Where nonpolar and charged side chains lie close together, a binder has to cover the greasy surface without burying a charge that has no partner. That is the problem posed by this site on an ACB domain-containing protein from Streptomyces, a surface of helices and loops with leucines, isoleucines and aromatic rings among lysines and carboxylates. The binder is a nanobody (VHH) of 121 residues. All structures and binding outcomes described here come from computational prediction, and none has been measured.

The target sequence, which may be one domain of the protein: MSVGLDNPEFAQAAENIKRLTDTPDTDTRLKLYAYFQQAIIGDASTHAPAGTLDFAAKAKWHAWNEVRGMDQSEATLKYIELAKAVLQR

The starting nanobody: QVQLVESGGGLVQAGGSLRLSCAASGFTSSILVFYWYRQAPGKEREWVAAIPVERGTTRYADSVKGRFTISRDNAKNTVYLQMNSLKPEDTAVYYCNVASDSDDFLISMYWGQGTQVTVSA

This is the structural model for those sequences.
Amino acid sequence: MSVGLDNPEFAQAAENIKRLTDTPDTDTRLKLYAYFQQAIIGDASTHAPAGTLDFAAKAKWHAWNEVRGMDQSEATLKYIELAKAVLQR
Amino acid sequence: QVQLVESGGGLVQAGGSLRLSCAASGFTSSILVFYWYRQAPGKEREWVAAIPVERGTTRYADSVKGRFTISRDNAKNTVYLQMNSLKPEDTAVYYCNVASDSDDFLISMYWGQGTQVTVSA
């Protein structure tokens, strides 16, 4: 199975999600972010961002770190599943 | 304002080579991944190659593995596609695509205008 953006369904889901005018809640957006990053890159860095007031960066890292160890093919499927649920609200 | 400008397309005989460039400017958030896509006449757009900015490995569609190489110049915020051993089926408009981070936690996708590659038999 193709992973990340080499999967056309994943790529289209990412485009559709960004175009929403009724965006999902913060927890859902962070899960989409986490699955996207896991599907594209893999595991988050081993340490959270330190010494920063950038709360968005910290939230992104924590969400991404919660899916540590998930392989790229599974993360690709999880992103697609969540994106479809959001798009059908 | 975000701009992606592709260049380097053209007409080449089968077996030849071309090098495409895509210069990115105007981004206020981090670029995460550069991609190349292509679209042949009458076909859906298809992914060709990807290069993550910070971590990860380059990736290629099976149809181009061993023939195409994606690379980037960190200093110039520019991504390249070296295309060798070109075949007529590589004929397409090639698009640069960028996945960018954002503060709303949704990945933004930006597309260039495309550059035509035509491979004659």
């Amino acid at each position: 199975m193709s992973v990340g953006l080499d999967n056309p369904e994943f790529a289209q889901a990412a485009e559709n999600i960004k175009r929403l005018t009724d965006t999902p809640d913060t927890d859902t957006r962070l899960k989409l972010y986490a699955y996207f990053q896991q599907a594209i890159i893999g595991d988050a860095s081993t340490h959270a961002p330190a010494g920063t007031l950038d709360f968005a960066a910290k939230a992104k890292w924590h969400a991404w770190n919660e899916v540590r160890g998930m392989d790229q093919s599974e993360a690709t499927l999880k992103y697609i599943e969540l994106a479809k649920a959001v798009l059908q609200r | 304002q975000v701009q992606l400008v592709e260049s380097g397309g053209g007409l080449v005989q089968a077996g030849g080579s071309l090098r495409l460039s895509c210069a990115a400017s105007g981004f206020t958030s981090s670029i995460l991944v550069f991609y190349w896509y292509r679209q042949a006449p009458g076909k859906e757009r298809e992914w060709v190659a990807a290069i993550p900015v910070e971590r990860g490995t380059t990736r290629y569609a099976d149809s181009v593995k061993g023939r195409f190489t994606i690379s980037r110049d960190n200093a110039k915020n520019t991504v390249y596609l070296q295309m060798n051993s070109l075949k007529p089926e590589d004929t397409a408009v090639y698009y640069c695509n960028v996945a960018s981070d954002s503060d709303d936690f949704l990945i933004s996708m930006y597309w260039g205008q495309g550059t035509q590659v035509t491979v004659s038999a």

Numbering runs sequentially along each chain and follows no antibody scheme. In the starting model, the nanobody's CDR3 lies along the target's helices, while CDR1, CDR2 and part of the framework meet the target's loops. Each round alters the parent sequence, meaning the best design so far, and is judged against it.

Round 1 makes the CDR2 substitution P52A, which is expected to help. Pro52 has no consistent contact with the target, whereas Ala52 rests against the target's Leu5. Nearby, the binder's Glu54 and Arg55 gain contacts with target Ile41, and the binder's Leu32 reaches target Phe36, although Ile107 in CDR3 loses target Tyr33. Removing the proline ring may let the loop settle closer. Ala52 enters the parent sequence.

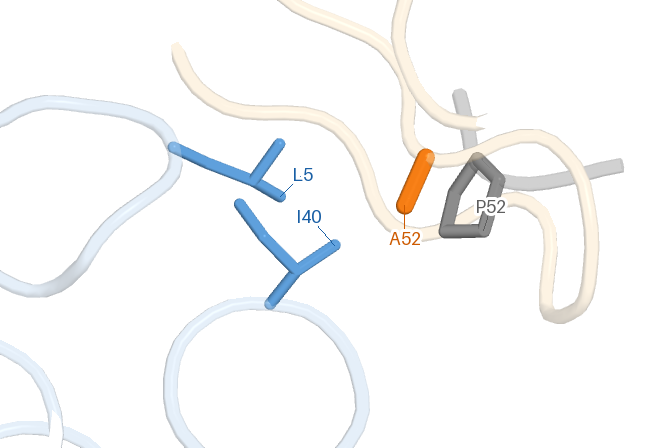
P52A beside target Leu5 and Ile40, with the old side chain in gray, the new one in orange and target residues in blue. Only one of the repeated predictions is pictured each time, with dashes for its possible hydrogen bonds; some don't hold up in repeat predictions, and the text doesn't count them.

In round 2, I107P in CDR3 is expected to hurt badly. Ile107 lies against the target's Phe36, but the proline variant cannot be placed reliably on the target, so there are no new contacts to compare. Proline both shortens the side chain and restricts the backbone, and either could matter in this sequence. The parent stays as it is.

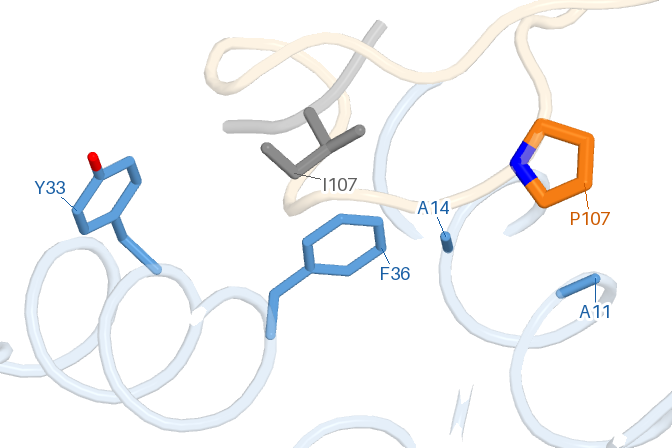
I107P overlaid on the parent's pose, with target Ala11, Ala14, Tyr33 and Phe36.

Round 3 tries Y35H in CDR1, and it is expected to hurt. Histidine touches the target's Leu5 just as tyrosine does, but the binder's Ala50 and Ala52 lose that leucine and its Leu32 loses target Phe36. Contacts regained by CDR3 with target Tyr33 and Lys60 do not compensate. The smaller, more polar ring may support the surrounding nonpolar packing less well, and Tyr35 is kept.

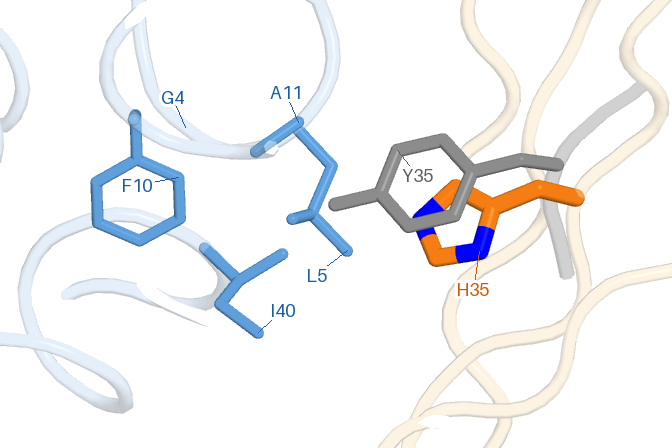
Y35H with target Gly4, Leu5, Phe10, Ala11 and Ile40.

I107T, in round 4, is expected to hurt severely. The parent's isoleucine covers target Phe36, while the threonine variant has no dependable binding arrangement. Threonine keeps the branched shape but puts a hydroxyl where an aromatic ring probably prefers hydrocarbon. The substitution is dropped.

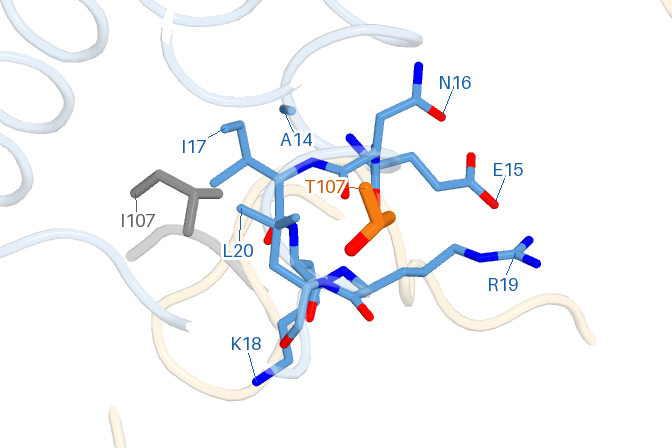
I107T overlaid on the parent's pose, with the target stretch from Ala14 to Leu20.

Round 5 brings A99F to CDR3, a substitution expected to hurt. Ala99 only grazes the target's Phe36, and phenylalanine reaches both that ring and target Ala14. However, the binder's Met109 loses Ala14, its Leu106 trades target Ile17 for Thr23, and its Ser108 loses a hydrogen bond to target Lys18. The added bulk seems to gain its contacts by displacing its neighbors, so Ala99 remains.

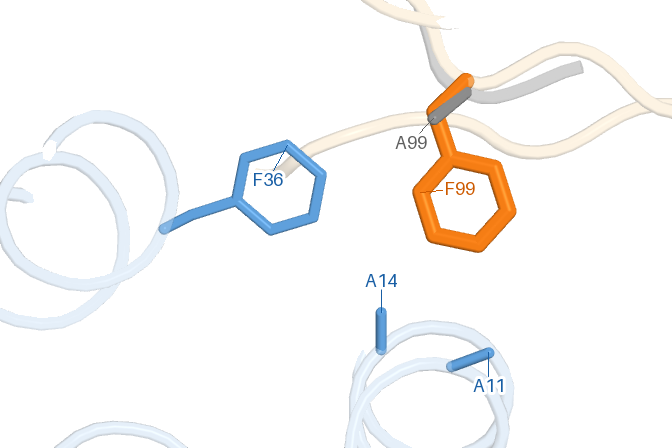
A99F with target Ala11, Ala14 and Phe36.

The CDR3 substitution of round 6, M109F, is expected to help. Methionine and phenylalanine both lie against the target's Ala14 and Glu15. Elsewhere, the binder's Leu106 takes over from Ser108 in packing against target Lys18, and its Tyr35 loses target Leu5. Since the partners of position 109 are unchanged, the benefit may come from a flat, rigid ring covering the helix better than a flexible chain. Phe109 is carried forward.

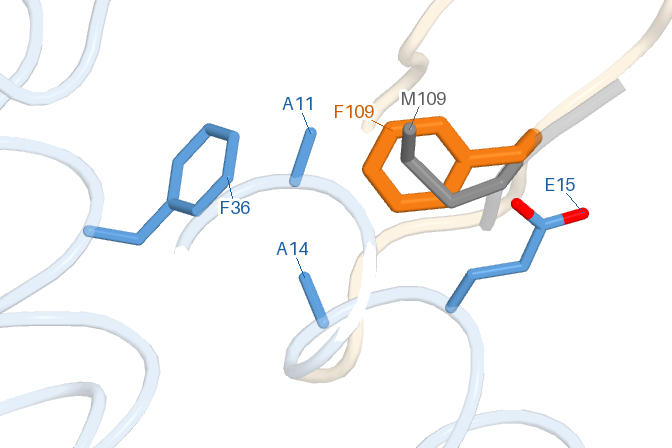
M109F with target Ala11, Ala14, Glu15 and Phe36.

Round 7 tests L32G in CDR1, which is expected to hurt greatly. The binder's Leu32 leans on the target's Phe36, and with glycine there the model finds no convincing complex. Glycine removes the nonpolar side chain and loosens the backbone, both plausible costs. The leucine stays.

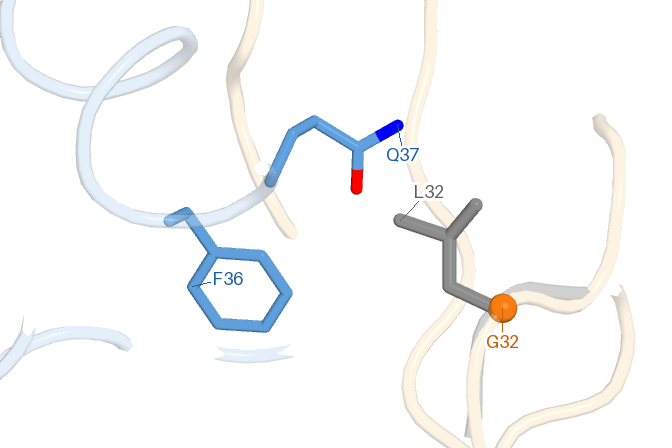
L32G overlaid on the parent's pose, with target Phe36 and Gln37.

Round 8 combines E54I in CDR2 with D101W in CDR3, and together they are expected to hurt substantially. In the parent, Glu54 lies against the target's Ile41 and Asp101 forms a salt bridge with its Lys60. The variant's placement is too uncertain to interpret. Tryptophan cannot make that salt bridge, but the effects of the two substitutions cannot be separated, and neither is kept.

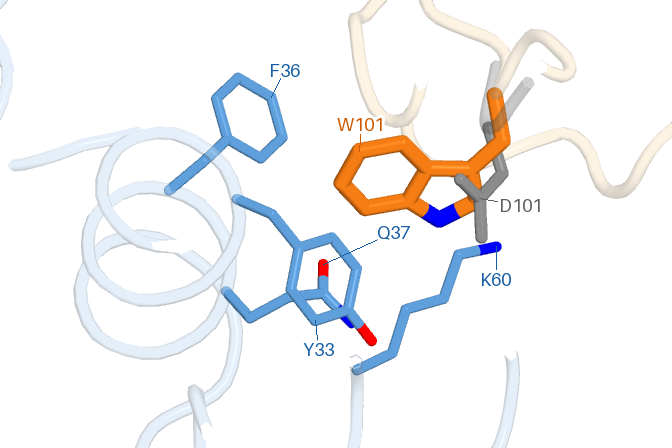
D101W with target Tyr33, Phe36, Gln37 and Lys60.

With A52L in round 9, the change in CDR2 is expected to hurt a great deal. Alanine touches the target's Leu5, whereas leucine meets Ile41 instead. In CDR1, Val33 loses target Leu5 and Ile40, and Leu32 loses target Phe36, which the binder's Phe109 now touches. With alanine preferred over both proline and leucine, this position appears to have room only for a small side chain. Ala52 is retained.

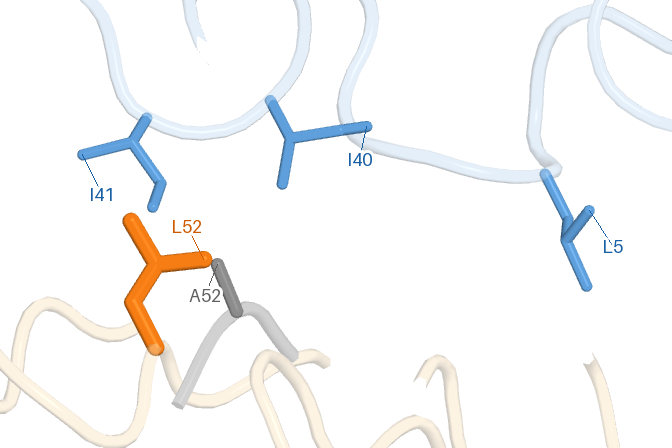
A52L with target Leu5, Ile40 and Ile41.

Round 10 pairs T57Y in CDR2 with I107P in CDR3, and the pair is expected to help. Thr57 touches the target's Leu5, while Tyr57 lies against Ile41. Pro107 keeps the contact that isoleucine has with target Phe36. The binder's Asp103 now meets target Ala56 and forms a salt bridge with Lys60. Its Leu106 exchanges packing on target Lys18 for a backbone hydrogen bond to it, and its Phe105 loses target Thr26.

The same proline fares very poorly in round 2, in a sequence lacking both Phe109 and Tyr57, so its effect evidently depends on context. Tyr57 is not tested alone, and neither substitution can take the credit. Both join the parent sequence.

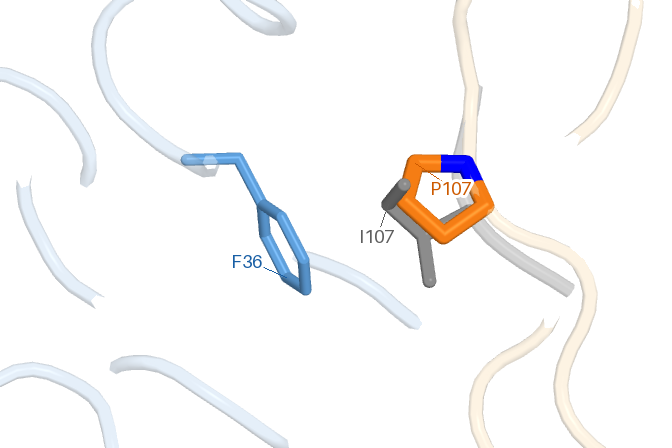
I107P with target Phe36.

In round 11, the CDR3 substitution F105W is expected to hurt markedly. Phenylalanine sits among the target's Arg29, Leu30, Ala56 and Lys60. Tryptophan adds Thr26 and Tyr33 but gives up Ala56. The binder's Ser102 switches its hydrogen bonding from target Lys60 to Lys18, and its Asp103 loses both Ala56 and the salt bridge to Lys60. The larger ring probably pushes the loop away from these polar partners. Phe105 stays.

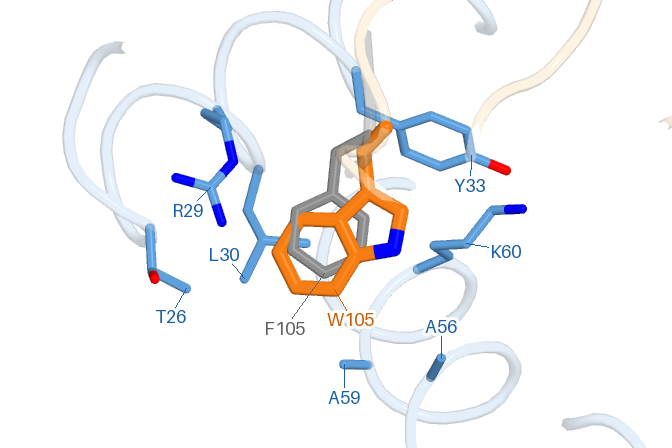
F105W with target Thr26, Arg29, Leu30, Tyr33, Ala56, Ala59 and Lys60.

Round 12 makes F109L, also in CDR3, and it is expected to hurt badly. Phenylalanine covers the target's Ala14 and Glu15, while the leucine variant yields no trustworthy complex. Nonpolar character alone seems insufficient: branched leucine may lack the reach that methionine and phenylalanine share. The parent keeps Phe109.

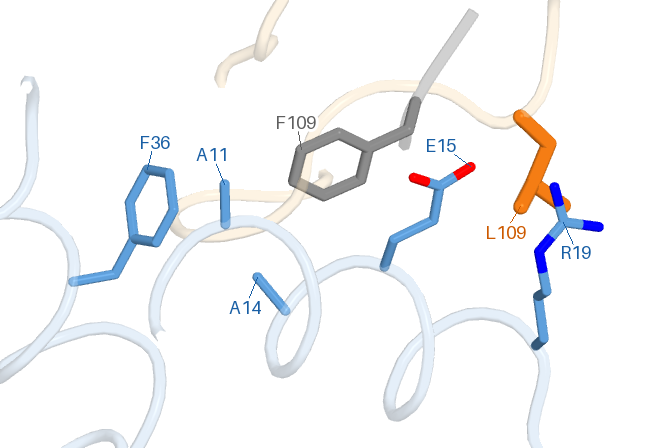
F109L overlaid on the parent's pose, with target Ala11, Ala14, Glu15, Arg19 and Phe36.

R59I, the CDR2 substitution of round 13, is expected to hurt severely. Arginine lies along the target's Val3, Leu5 and Asp6 and forms a salt bridge with Asp6. Isoleucine touches the same residues but cannot pair with the charge, and a new contact between the binder's Phe105 and target Tyr33 does not offset the loss. Because the packing survives, the salt bridge is the likely difference. Arg59 is kept.

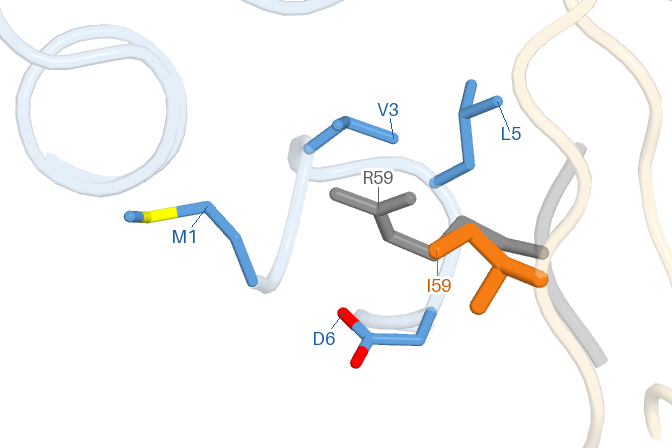
R59I with target Met1, Val3, Leu5 and Asp6.

Round 14 introduces D104F and P107W together in CDR3, a combination expected to hurt greatly. Asp104 forms a salt bridge with the target's Lys18 and a backbone hydrogen bond to Arg29, while Pro107 touches target Phe36. No reliable arrangement emerges for the variant. Lost charge, added bulk or both could be responsible, and the parent is unchanged.

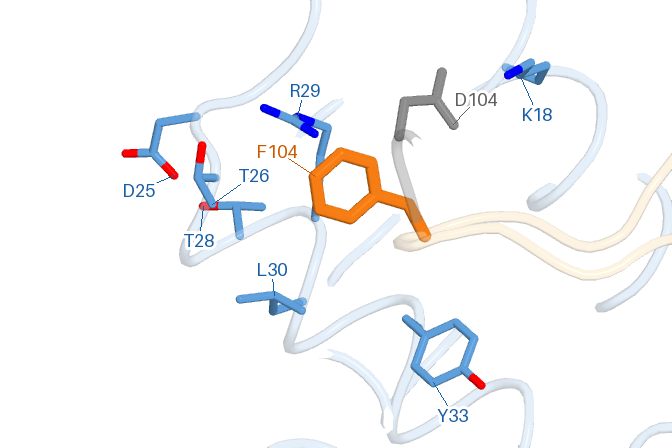
D104F overlaid on the parent's pose, with target Lys18, Asp25, Thr26, Thr28, Arg29, Leu30 and Tyr33.

Round 15 makes D104N alone, and this too is expected to hurt substantially. Asparagine keeps the backbone hydrogen bond to the target's Arg29, but the salt bridge with Lys18 becomes a neutral hydrogen bond. Next door, the binder's Asp103 loses target Ala56 and its salt bridge with Lys60. Asparagine and aspartate are nearly the same shape, which points to the negative charge as the important feature. Asp104 remains.

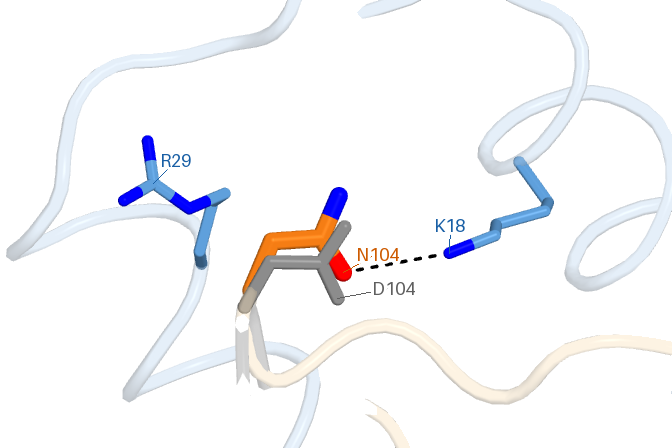
D104N with target Lys18 and Arg29.

In round 16, A50W in CDR2 and D104K in CDR3 are jointly expected to hurt a great deal. The parent's Ala50 touches the target's Leu5, and its Asp104 engages target Lys18 and Arg29. The variant cannot be positioned with any certainty. Lysine would face like charges, and tryptophan could crowd Leu5, but their shares of the damage are unknown. Both are discarded.

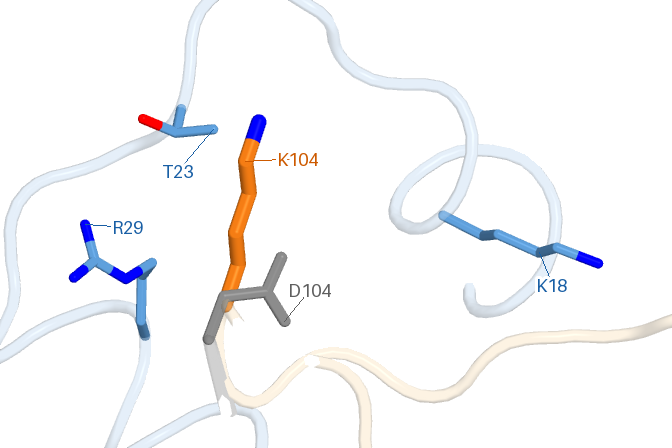
D104K with target Lys18, Thr23 and Arg29.

Round 17 tries I51D in CDR2, which is expected to make little difference. Isoleucine only brushes the target's Leu5, and aspartate has no lasting contact, so even this sharp change in chemistry seems to leave the interface alone. The parent sequence retains Ile51.

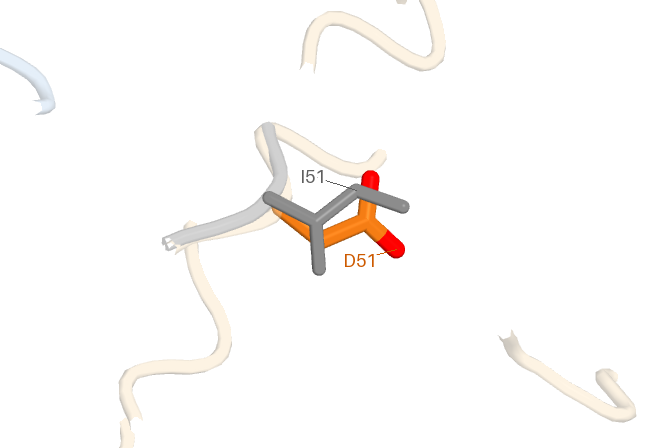
I51D, with no target residue close enough to be drawn.

The best design overall is the one from round 10, carrying P52A, T57Y, I107P and M109F. It is predicted to bind far better than the starting nanobody, with a confidently modelled interface.

Its sequence: QVQLVESGGGLVQAGGSLRLSCAASGFTSSILVFYWYRQAPGKEREWVAAIAVERGYTRYADSVKGRFTISRDNAKNTVYLQMNSLKPEDTAVYYCNVASDSDDFLPSFYWGQGTQVTVSA

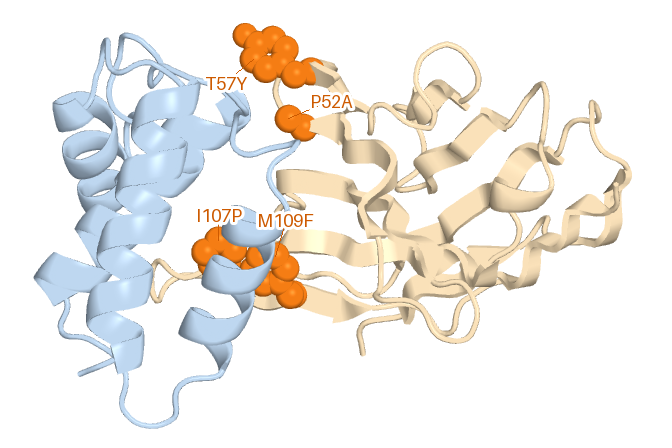
The whole final complex, with the target in pale blue, the binder in pale orange and side chains that differ from the start as orange spheres.

The predictions favor a binder that combines closely fitted nonpolar packing with matched charges. Around the target's Leu5, Ile40 and Ile41, they favor compact side chains, with Val33, Ala50 and especially Ala52, alongside Tyr57 and the backbone hydrogen bonds offered by Arg55. The target's Phe36 suits nonpolar cover from binder positions 32 and 107, with proline at 107 favored only in the company of Tyr57 and Phe109. Phenylalanine is the preferred residue both at 109, over target Ala14 and Glu15, and at 105, between target Leu30 and Lys60. Tyrosine is preferred to histidine at 35.

For the charges, the models favor binder Arg59 against target Asp6 and binder Asp104 against target Lys18, while binder Asp101 and Asp103 pair with target Lys60. They disfavor neutralizing position 59 or 104, adding bulk at 52, 99 or 105, shrinking 32 or 109, and placing a polar side chain at 107. On this surface, a new contact is predicted to be worth little if making it displaces the ones around it.